Q: What is the target?

A: A phosphoesterase from Negativicutes, possibly a single domain of it. The binder is an 89-residue minibinder.

Q: Here is the target sequence: MRIGVISDTHGVKKAMDRVILDAGKVDLWLHAGDYSQDAPYLEAKTGVPVYAVCGNCDVYEDRGPVELVTKLEGTTLAMVHGNRYVSRSRWDNLIYWGQEKNAQVVVFGHIHTPVNEVIDGILVINPGSAAKPRGDVPTYGILTLEKGRAPFFEVRELAK

And here is the starting design: SRRERMREFAREFIREFFRIYAPAYPRRVYRALKRFFRENAGVEDPEELYRRLRDYYVEKFGEKYRIVFESNSELRETMVELYRRRVQQ

A model of the two together, with the target as the first chain:
Amino acid sequence: MRIGVISDTHGVKKAMDRVILDAGKVDLWLHAGDYSQDAPYLEAKTGVPVYAVCGNCDVYEDRGPVELVTKLEGTTLAMVHGNRYVSRSRWDNLIYWGQEKNAQVVVFGHIHTPVNEVIDGILVINPGSAAKPRGDVPTYGILTLEKGRAPFFEVRELAK
Amino acid sequence: SRRERMREFAREFIREFFRIYAPAYPRRVYRALKRFFRENAGVEDPEELYRRLRDYYVEKFGEKYRIVFESNSELRETMVELYRRRVQQ
């Protein structure tokens, strides 16, 4: 299963279009928030489902959930935007949350910086932002999940 | 009563559905799920109820969503466990 991972798109359709073109075919998308309301656009353009959590900028009354805990290809995945767990220098609370959920993969957003690290046996990933990168380079990610194989995440950089 | 237990089951399952899947159209999905459980309150086999939910969702929102129900064992298992606990117990 090839999964597009995107976050912090902030309504910028052009940024999402660049991700869609670069990613090619994926089986589904994960959107880690800001704005979860970008998920309909991503679904319409790609023709595949989007799983989307609310971020700190998602203030709409009918917004979706703030947390996702699911199982894909035998892998337990937890996703949260991260605004309540993460500053740029502290991820302890995010790791504890992932452990509580028995997660093998933790997906977050919020900081607009890509992350691809194994911490306490958990693959901790952040796609960064294609719309508003903290650094100079817009990013998204591809997560590969296969039964009987370790989860694999690739941060994809978009040309300026 | 069984009616009351079915309503509690449906409310709890809908909450878990959003935690497990997190759909792109949360308001439309919430209303559709409420209608589904109202119209299928008489179904006594949770595995059949899950298959009906899948078929209803795919018919309403499109074939692309079939993978959500067929690739995610947690949705099915959650429905079966909650039904057993709330309706059959």

Where is the site?

A: It spans target strands carrying Tyr51, Ala52, Val69 and Thr70, a helix carrying Pro40 and Glu43, and loops carrying Pro49 and Pro65. The binder meets it mainly with residues 18 to 27 and its fourth helix. All structures and binding outcomes here are computer predictions, not measurements.

Q: Is P23D/Y25F/E74D a predicted downgrade from the starting design?

A: Yes, a large one. In the starting design, the binder's Tyr25 rests on the target's Pro40, while Pro23 and Glu74 only graze the target. The variant has no reliable placement. Losing proline's rigidity may loosen the binding loop, but the three changes cannot be separated.

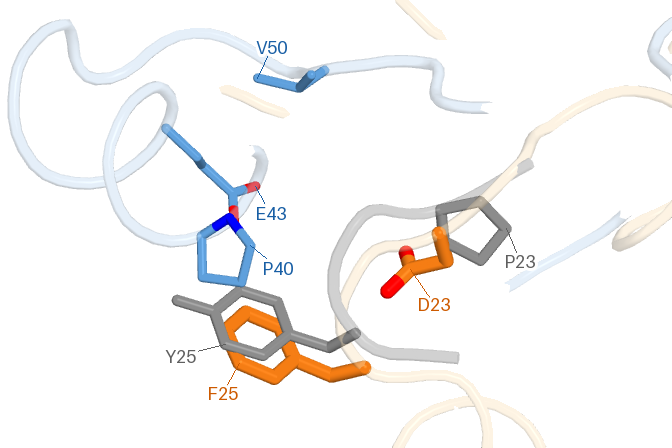
Y25F and P23D near the target's Pro40, Glu43 and Val50, with old side chains gray, new ones orange and target residues blue. Each close-up shows one of several predicted models, with close polar atoms joined by dashes; the text goes by what most predictions agree on, which may be fewer bonds.

Q: Does Y21K/K64N/V68R/S73M lose predicted affinity?

A: Yes, a great deal, and its position on the target becomes uncertain. The binder's Tyr21 and Val68 normally lie against the target's Tyr51, and Lys64 against its Gly47 and Val48; Ser73 has no steady partner. Putting two positive charges beside that aromatic ring plausibly spoils a largely nonpolar fit.

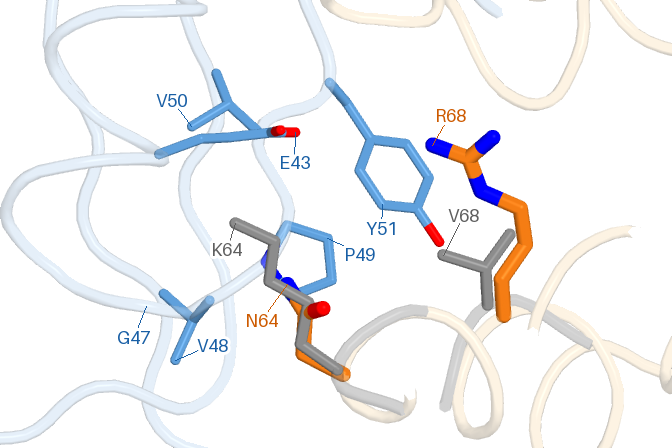
K64N and V68R, with the variant laid onto the earlier pose, near the target's Gly47, Val48, Pro49 and Tyr51.

Q: Is E74L modelled to bind more tightly or more loosely?

A: More tightly, so it becomes the working design. The binder's Glu74 only skims the target's Val69, Thr70 and Lys71, whereas leucine settles against Thr70. The binder's Ile20 also gains contact with that threonine, and Asn72 with the target's Leu72. A nonpolar side chain probably suits threonine's methyl group better than a carboxylate does.

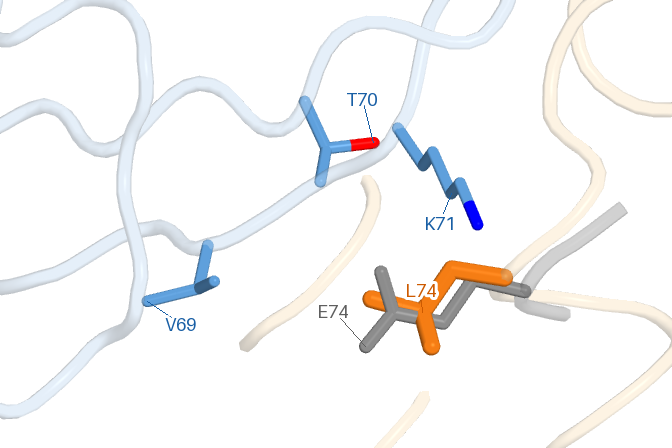
E74L beside the target's Val69, Thr70 and Lys71.

Q: Does A22E/A24K/K64M/S71Y improve predicted binding?

A: No, it is far worse, with no dependable pose. The binder's Ala22 sits against the target's Pro65 while pairing backbones with Ala52, and Ala24 nestles against the target's Ala39 and Pro40. Long charged residues may not fit there. The changes at Lys64, by the target's Gly47, and Ser71, near its Met1, could also contribute.

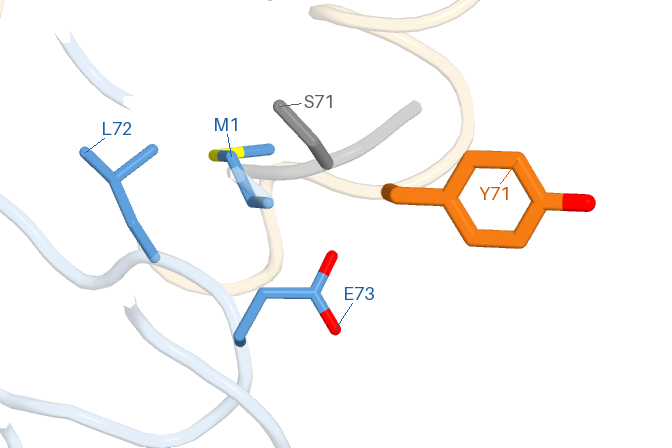
S71Y, with the variant laid onto the earlier pose, near the target's Met1, Leu72 and Glu73.

Q: What is the expected outcome of K64W?

A: Probably much weaker binding. The binder's Lys64 lies against the target's Gly47, and tryptophan alone is enough to leave the placement unresolved. A slender, flexible chain may suit this spot better than a broad ring, though that modest contact hardly explains so large a loss.

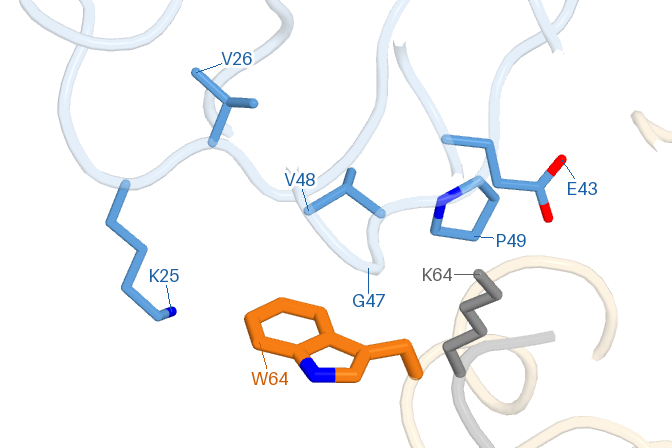
K64W near the target's Glu43, Gly47, Val48 and Pro49.

Q: Should A22T/S71T/S73E count as a downgrade?

A: No, it is a predicted upgrade and becomes the working design. The binder's Thr22 hydrogen-bonds to the backbone of the target's Ala52 and, beyond alanine's contact with Pro65, reaches Leu68. Threonine offers both a hydroxyl and a methyl for such mixed surroundings. Thr71 meets the target's Met1, which serine only brushed.

The binder's Glu73 keeps serine's backbone pairing with the target's Lys71, lies along that residue, and adds hydrogen bonds to the backbone of the target's Glu73 and Gly74. The binder's Lys64 gains a hydrogen bond to the target's Glu43 backbone, while some packing by Ile20, Ile67 and Asn72 goes. The credit belongs to the set.

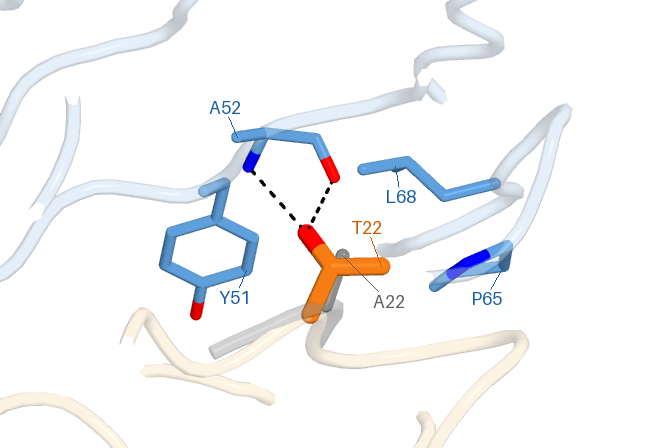
A22T among the target's Tyr51, Ala52, Pro65 and Leu68.

Q: Is I20L/E73R/L74Q expected to lose affinity?

A: Yes, heavily, and it docks differently. The binder's position 20 loses its backbone hydrogen bond to the target's Thr70, Arg73 keeps none of glutamate's contacts, and Gln74 leaves Thr70 to hover near the target's Pro65 and Glu67. Reversing one charge and making a nonpolar contact polar may both undermine the hold on this strand.

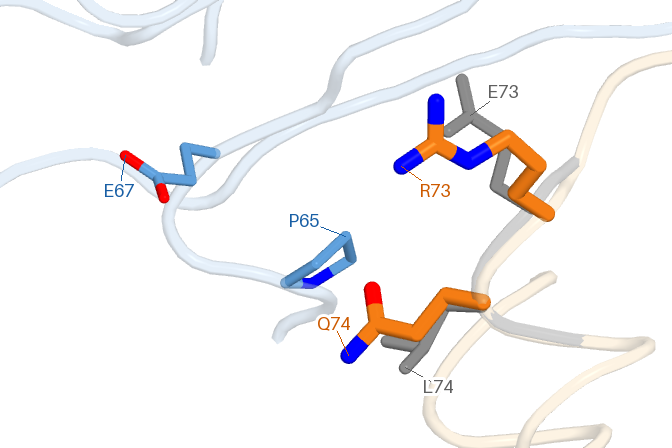
E73R and L74Q, with the old binder laid onto the new pose, near the target's Pro65 and Glu67.

Q: Does R19L bind more tightly or more loosely in the prediction?

A: Far more loosely. The binder's Arg19 pairs backbones with the target's Val69, but Leu19 pairs with Gly64 instead, in a different pose. Leucine has the same backbone groups, so arginine's side chain presumably helps select the original arrangement.

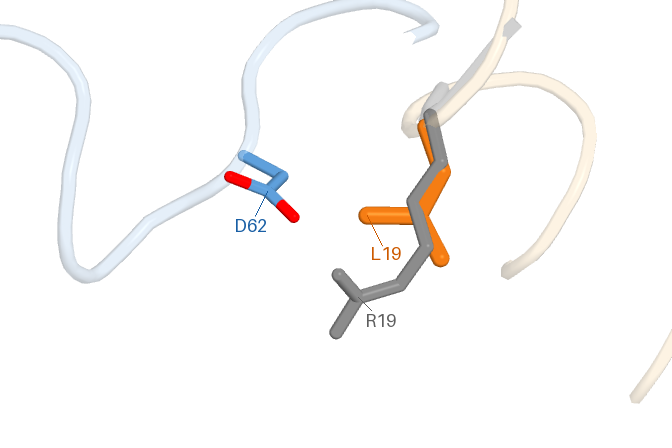
R19L, with the old binder laid onto the new pose, near the target's Asp62.

Q: Does T22A/Y25N/T71G make predicted binding better?

A: No, worse. The binder's Ala22 pairs with the target's Ala52 but no longer reaches Leu68, Asn25 leaves the target's Pro40, and Gly71 gives up Met1. The binder's Val68 and Asn72 also lose contacts with the target's Tyr51. Each change shrinks a side chain, so reduced surface contact is a likely cause.

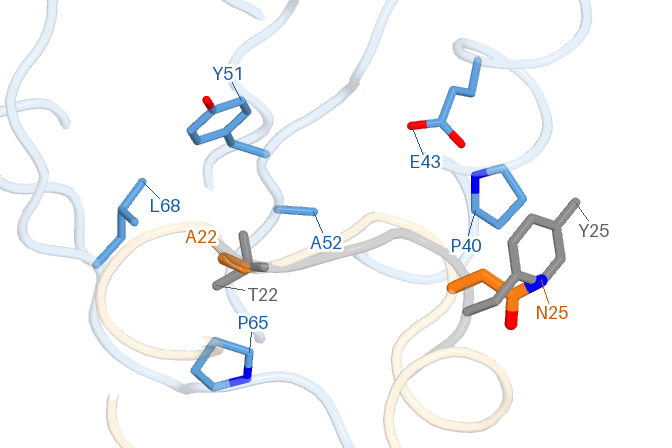
T22A and Y25N near the target's Pro40, Ala52, Pro65 and Leu68.

Q: What outcome is expected for R19Y?

A: Probably much poorer binding. The binder's Tyr19 keeps the backbone pairing with the target's Val69 and even adds contact with Glu67, so the contacts do not explain the drop. Like leucine, tyrosine lacks arginine's positive charge, which may matter near that glutamate.

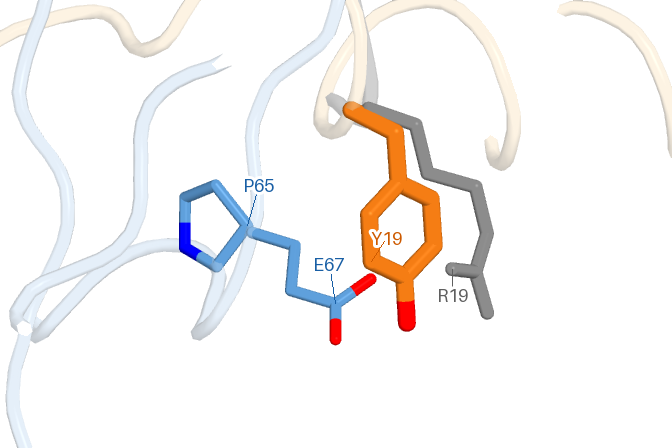
R19Y beside the target's Pro65 and Glu67.

Q: Is E47D/V68I/T78V/L82I a step down from the working design?

A: No, a predicted step up, and it is carried forward. Of these binder positions, only 68 steadily touches the target, where isoleucine covers Pro49 and Tyr51 as valine did. Its extra carbon may fill that space better. The binder's Glu73 also gains packing with the target's Glu73, and Leu74 with its Lys71. The other three changes could act indirectly through the binder's helices.

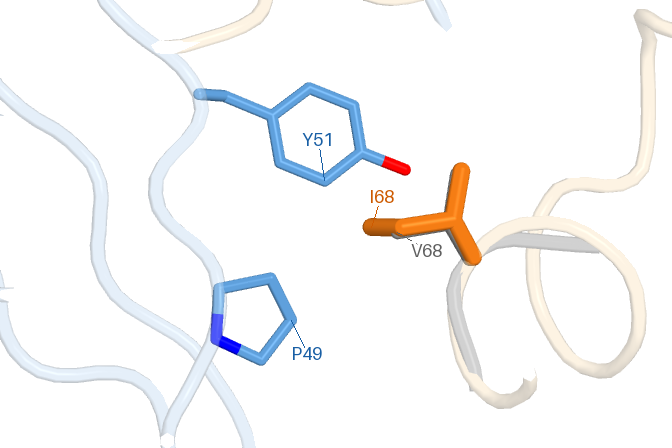
V68I against the target's Pro49 and Tyr51.

Q: Does Y21W cost predicted affinity?

A: Yes, a lot. The binder's Tyr21 leans on the target's Tyr51, whereas tryptophan hydrogen-bonds to the backbone of the target's Val50 and the pose shifts. The binder's Ile20 and Thr22 lose their backbone bonds to the target's Thr70 and Ala52. The larger ring seems to pull the segment out of alignment.

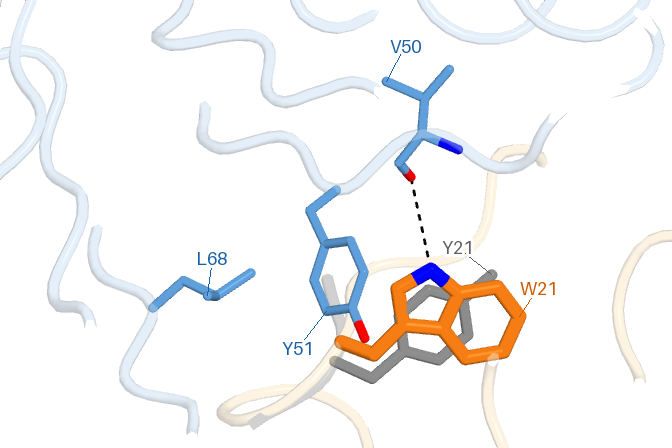
Y21W near the target's Val50, Tyr51 and Leu68.

Q: Is P23I/A24I/N72Q predicted to bind more tightly or more loosely?

A: Much more loosely, and no convincing complex emerges. The binder's Pro23 lies near the target's Val50, Ala24 fits against its Ala39, Pro40 and Glu43, and Asn72 hydrogen-bonds to its Tyr51 and Thr70. Isoleucines could distort or crowd the loop, and glutamine could overshoot those partners, but no single cause is isolated.

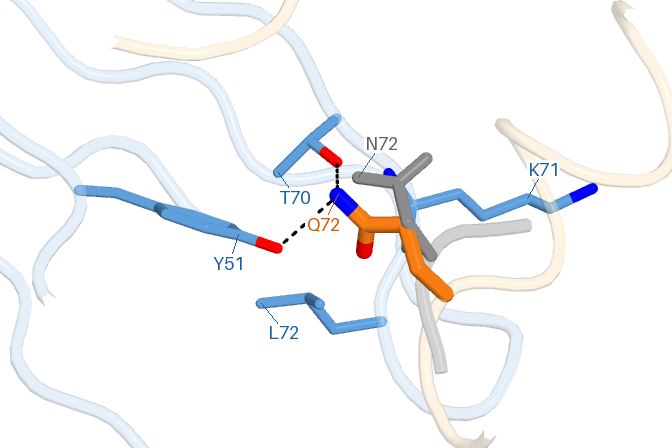
N72Q near the target's Tyr51, Thr70, Lys71 and Leu72.

Q: Does T22A/I68V/E73S help modelled binding?

A: No, it binds worse. All three restore starting residues. The binder's Ala22 and Ser73 keep their backbone pairings, but Ala22 loses threonine's extra bond to the target's Ala52 and its contact with Leu68, and Ser73 loses glutamate's reach to the target's Glu73 and Gly74. Val68 keeps isoleucine's partners. This suggests that side-chain contacts usefully reinforce the backbone pairing.

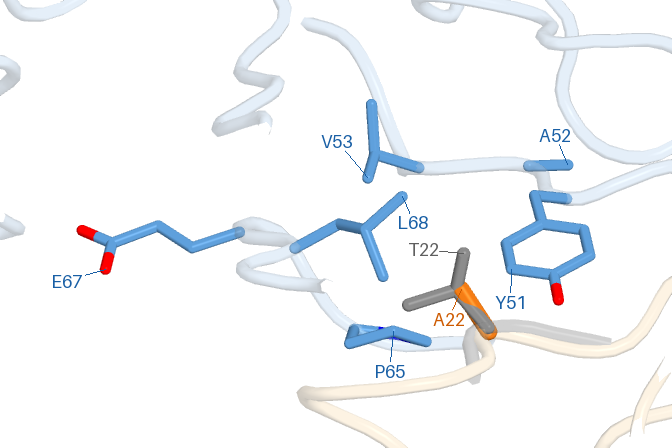
T22A near the target's Ala52, Pro65 and Leu68.

Q: What is expected from P26K/Y30H/E73D?

A: Probably far weaker binding, in another pose. The binder's Lys26 trades proline's contact with the target's Gly64 for a salt bridge to Asp62, and position 30 still has no steady partner. Asp73 holds none of glutamate's contacts despite sharing its charge. Its shorter reach may matter, as may the lost proline.

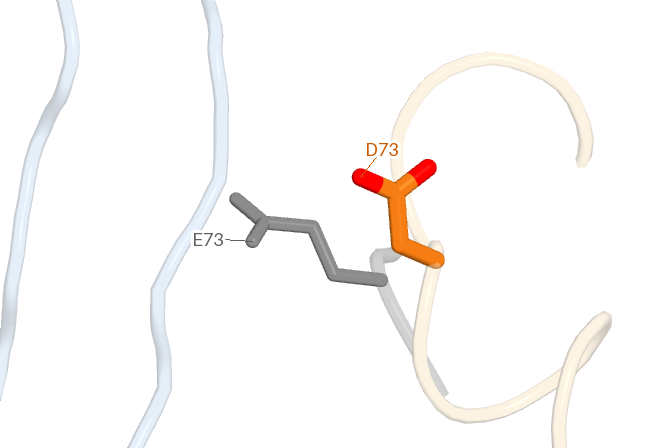
E73D, with the old binder laid onto the new pose and no target residue close enough to draw.

Q: Is Y21R/Y65F/I68V/N72I a predicted downgrade?

A: Yes, a severe one. The binder's Arg21 gains a salt bridge to the target's Glu43, while Phe65 lacks the hydroxyl that bonded to that glutamate. Val68 loses the target's Tyr51, and Ile72 replaces asparagine's hydrogen bonds with nonpolar contacts to the target's Leu28, Tyr51 and Leu72. The pose shifts, breaking the backbone bonds of binder residues 19, 20 and 22, which the new contacts apparently cannot make up for.

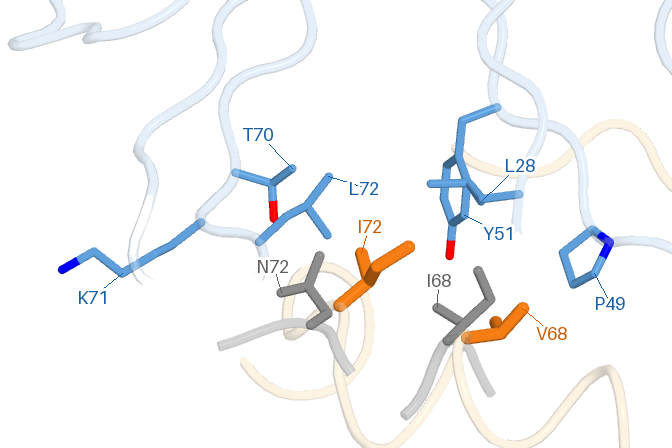
N72I and I68V near the target's Leu28, Pro49, Tyr51, Thr70 and Leu72.

Q: Which design is best overall?

A: The one combining E74L, A22T/S71T/S73E and E47D/V68I/T78V/L82I. It is predicted to bind far better than the start, with a confidently modelled interface.

Its sequence is: SRRERMREFAREFIREFFRIYTPAYPRRVYRALKRFFRENAGVEDPDELYRRLRDYYVEKFGEKYRIIFETNELLREVMVEIYRRRVQQ

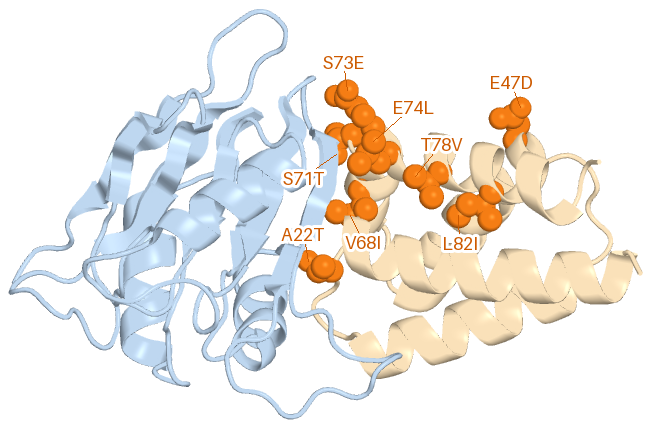
The final complex, with the target pale blue, the binder pale orange and side chains that differ from the start as orange spheres.

Q: What does this target want from a binder?

A: The predictions favor backbone hydrogen bonds from binder positions 19, 20, 22 and 73 to the target's Val69, Thr70, Ala52 and Lys71. Single changes support arginine at 19, which forms a salt bridge with the target's Glu67 in the final model, tyrosine at 21 against its Tyr51, lysine over tryptophan at 64, and nonpolar leucine at 74 against its Thr70.

Less directly, grouped changes favor threonine at binder positions 22 and 71, glutamate at 73 and isoleucine at 68, while retaining small Ala24, the prolines at 23 and 26, aromatic Tyr25, and hydrogen-bonding Tyr65 and Asn72. The predictions argue against tryptophan at 21 or 64, leucine or tyrosine at 19, and new contacts gained at the expense of the backbone pairing.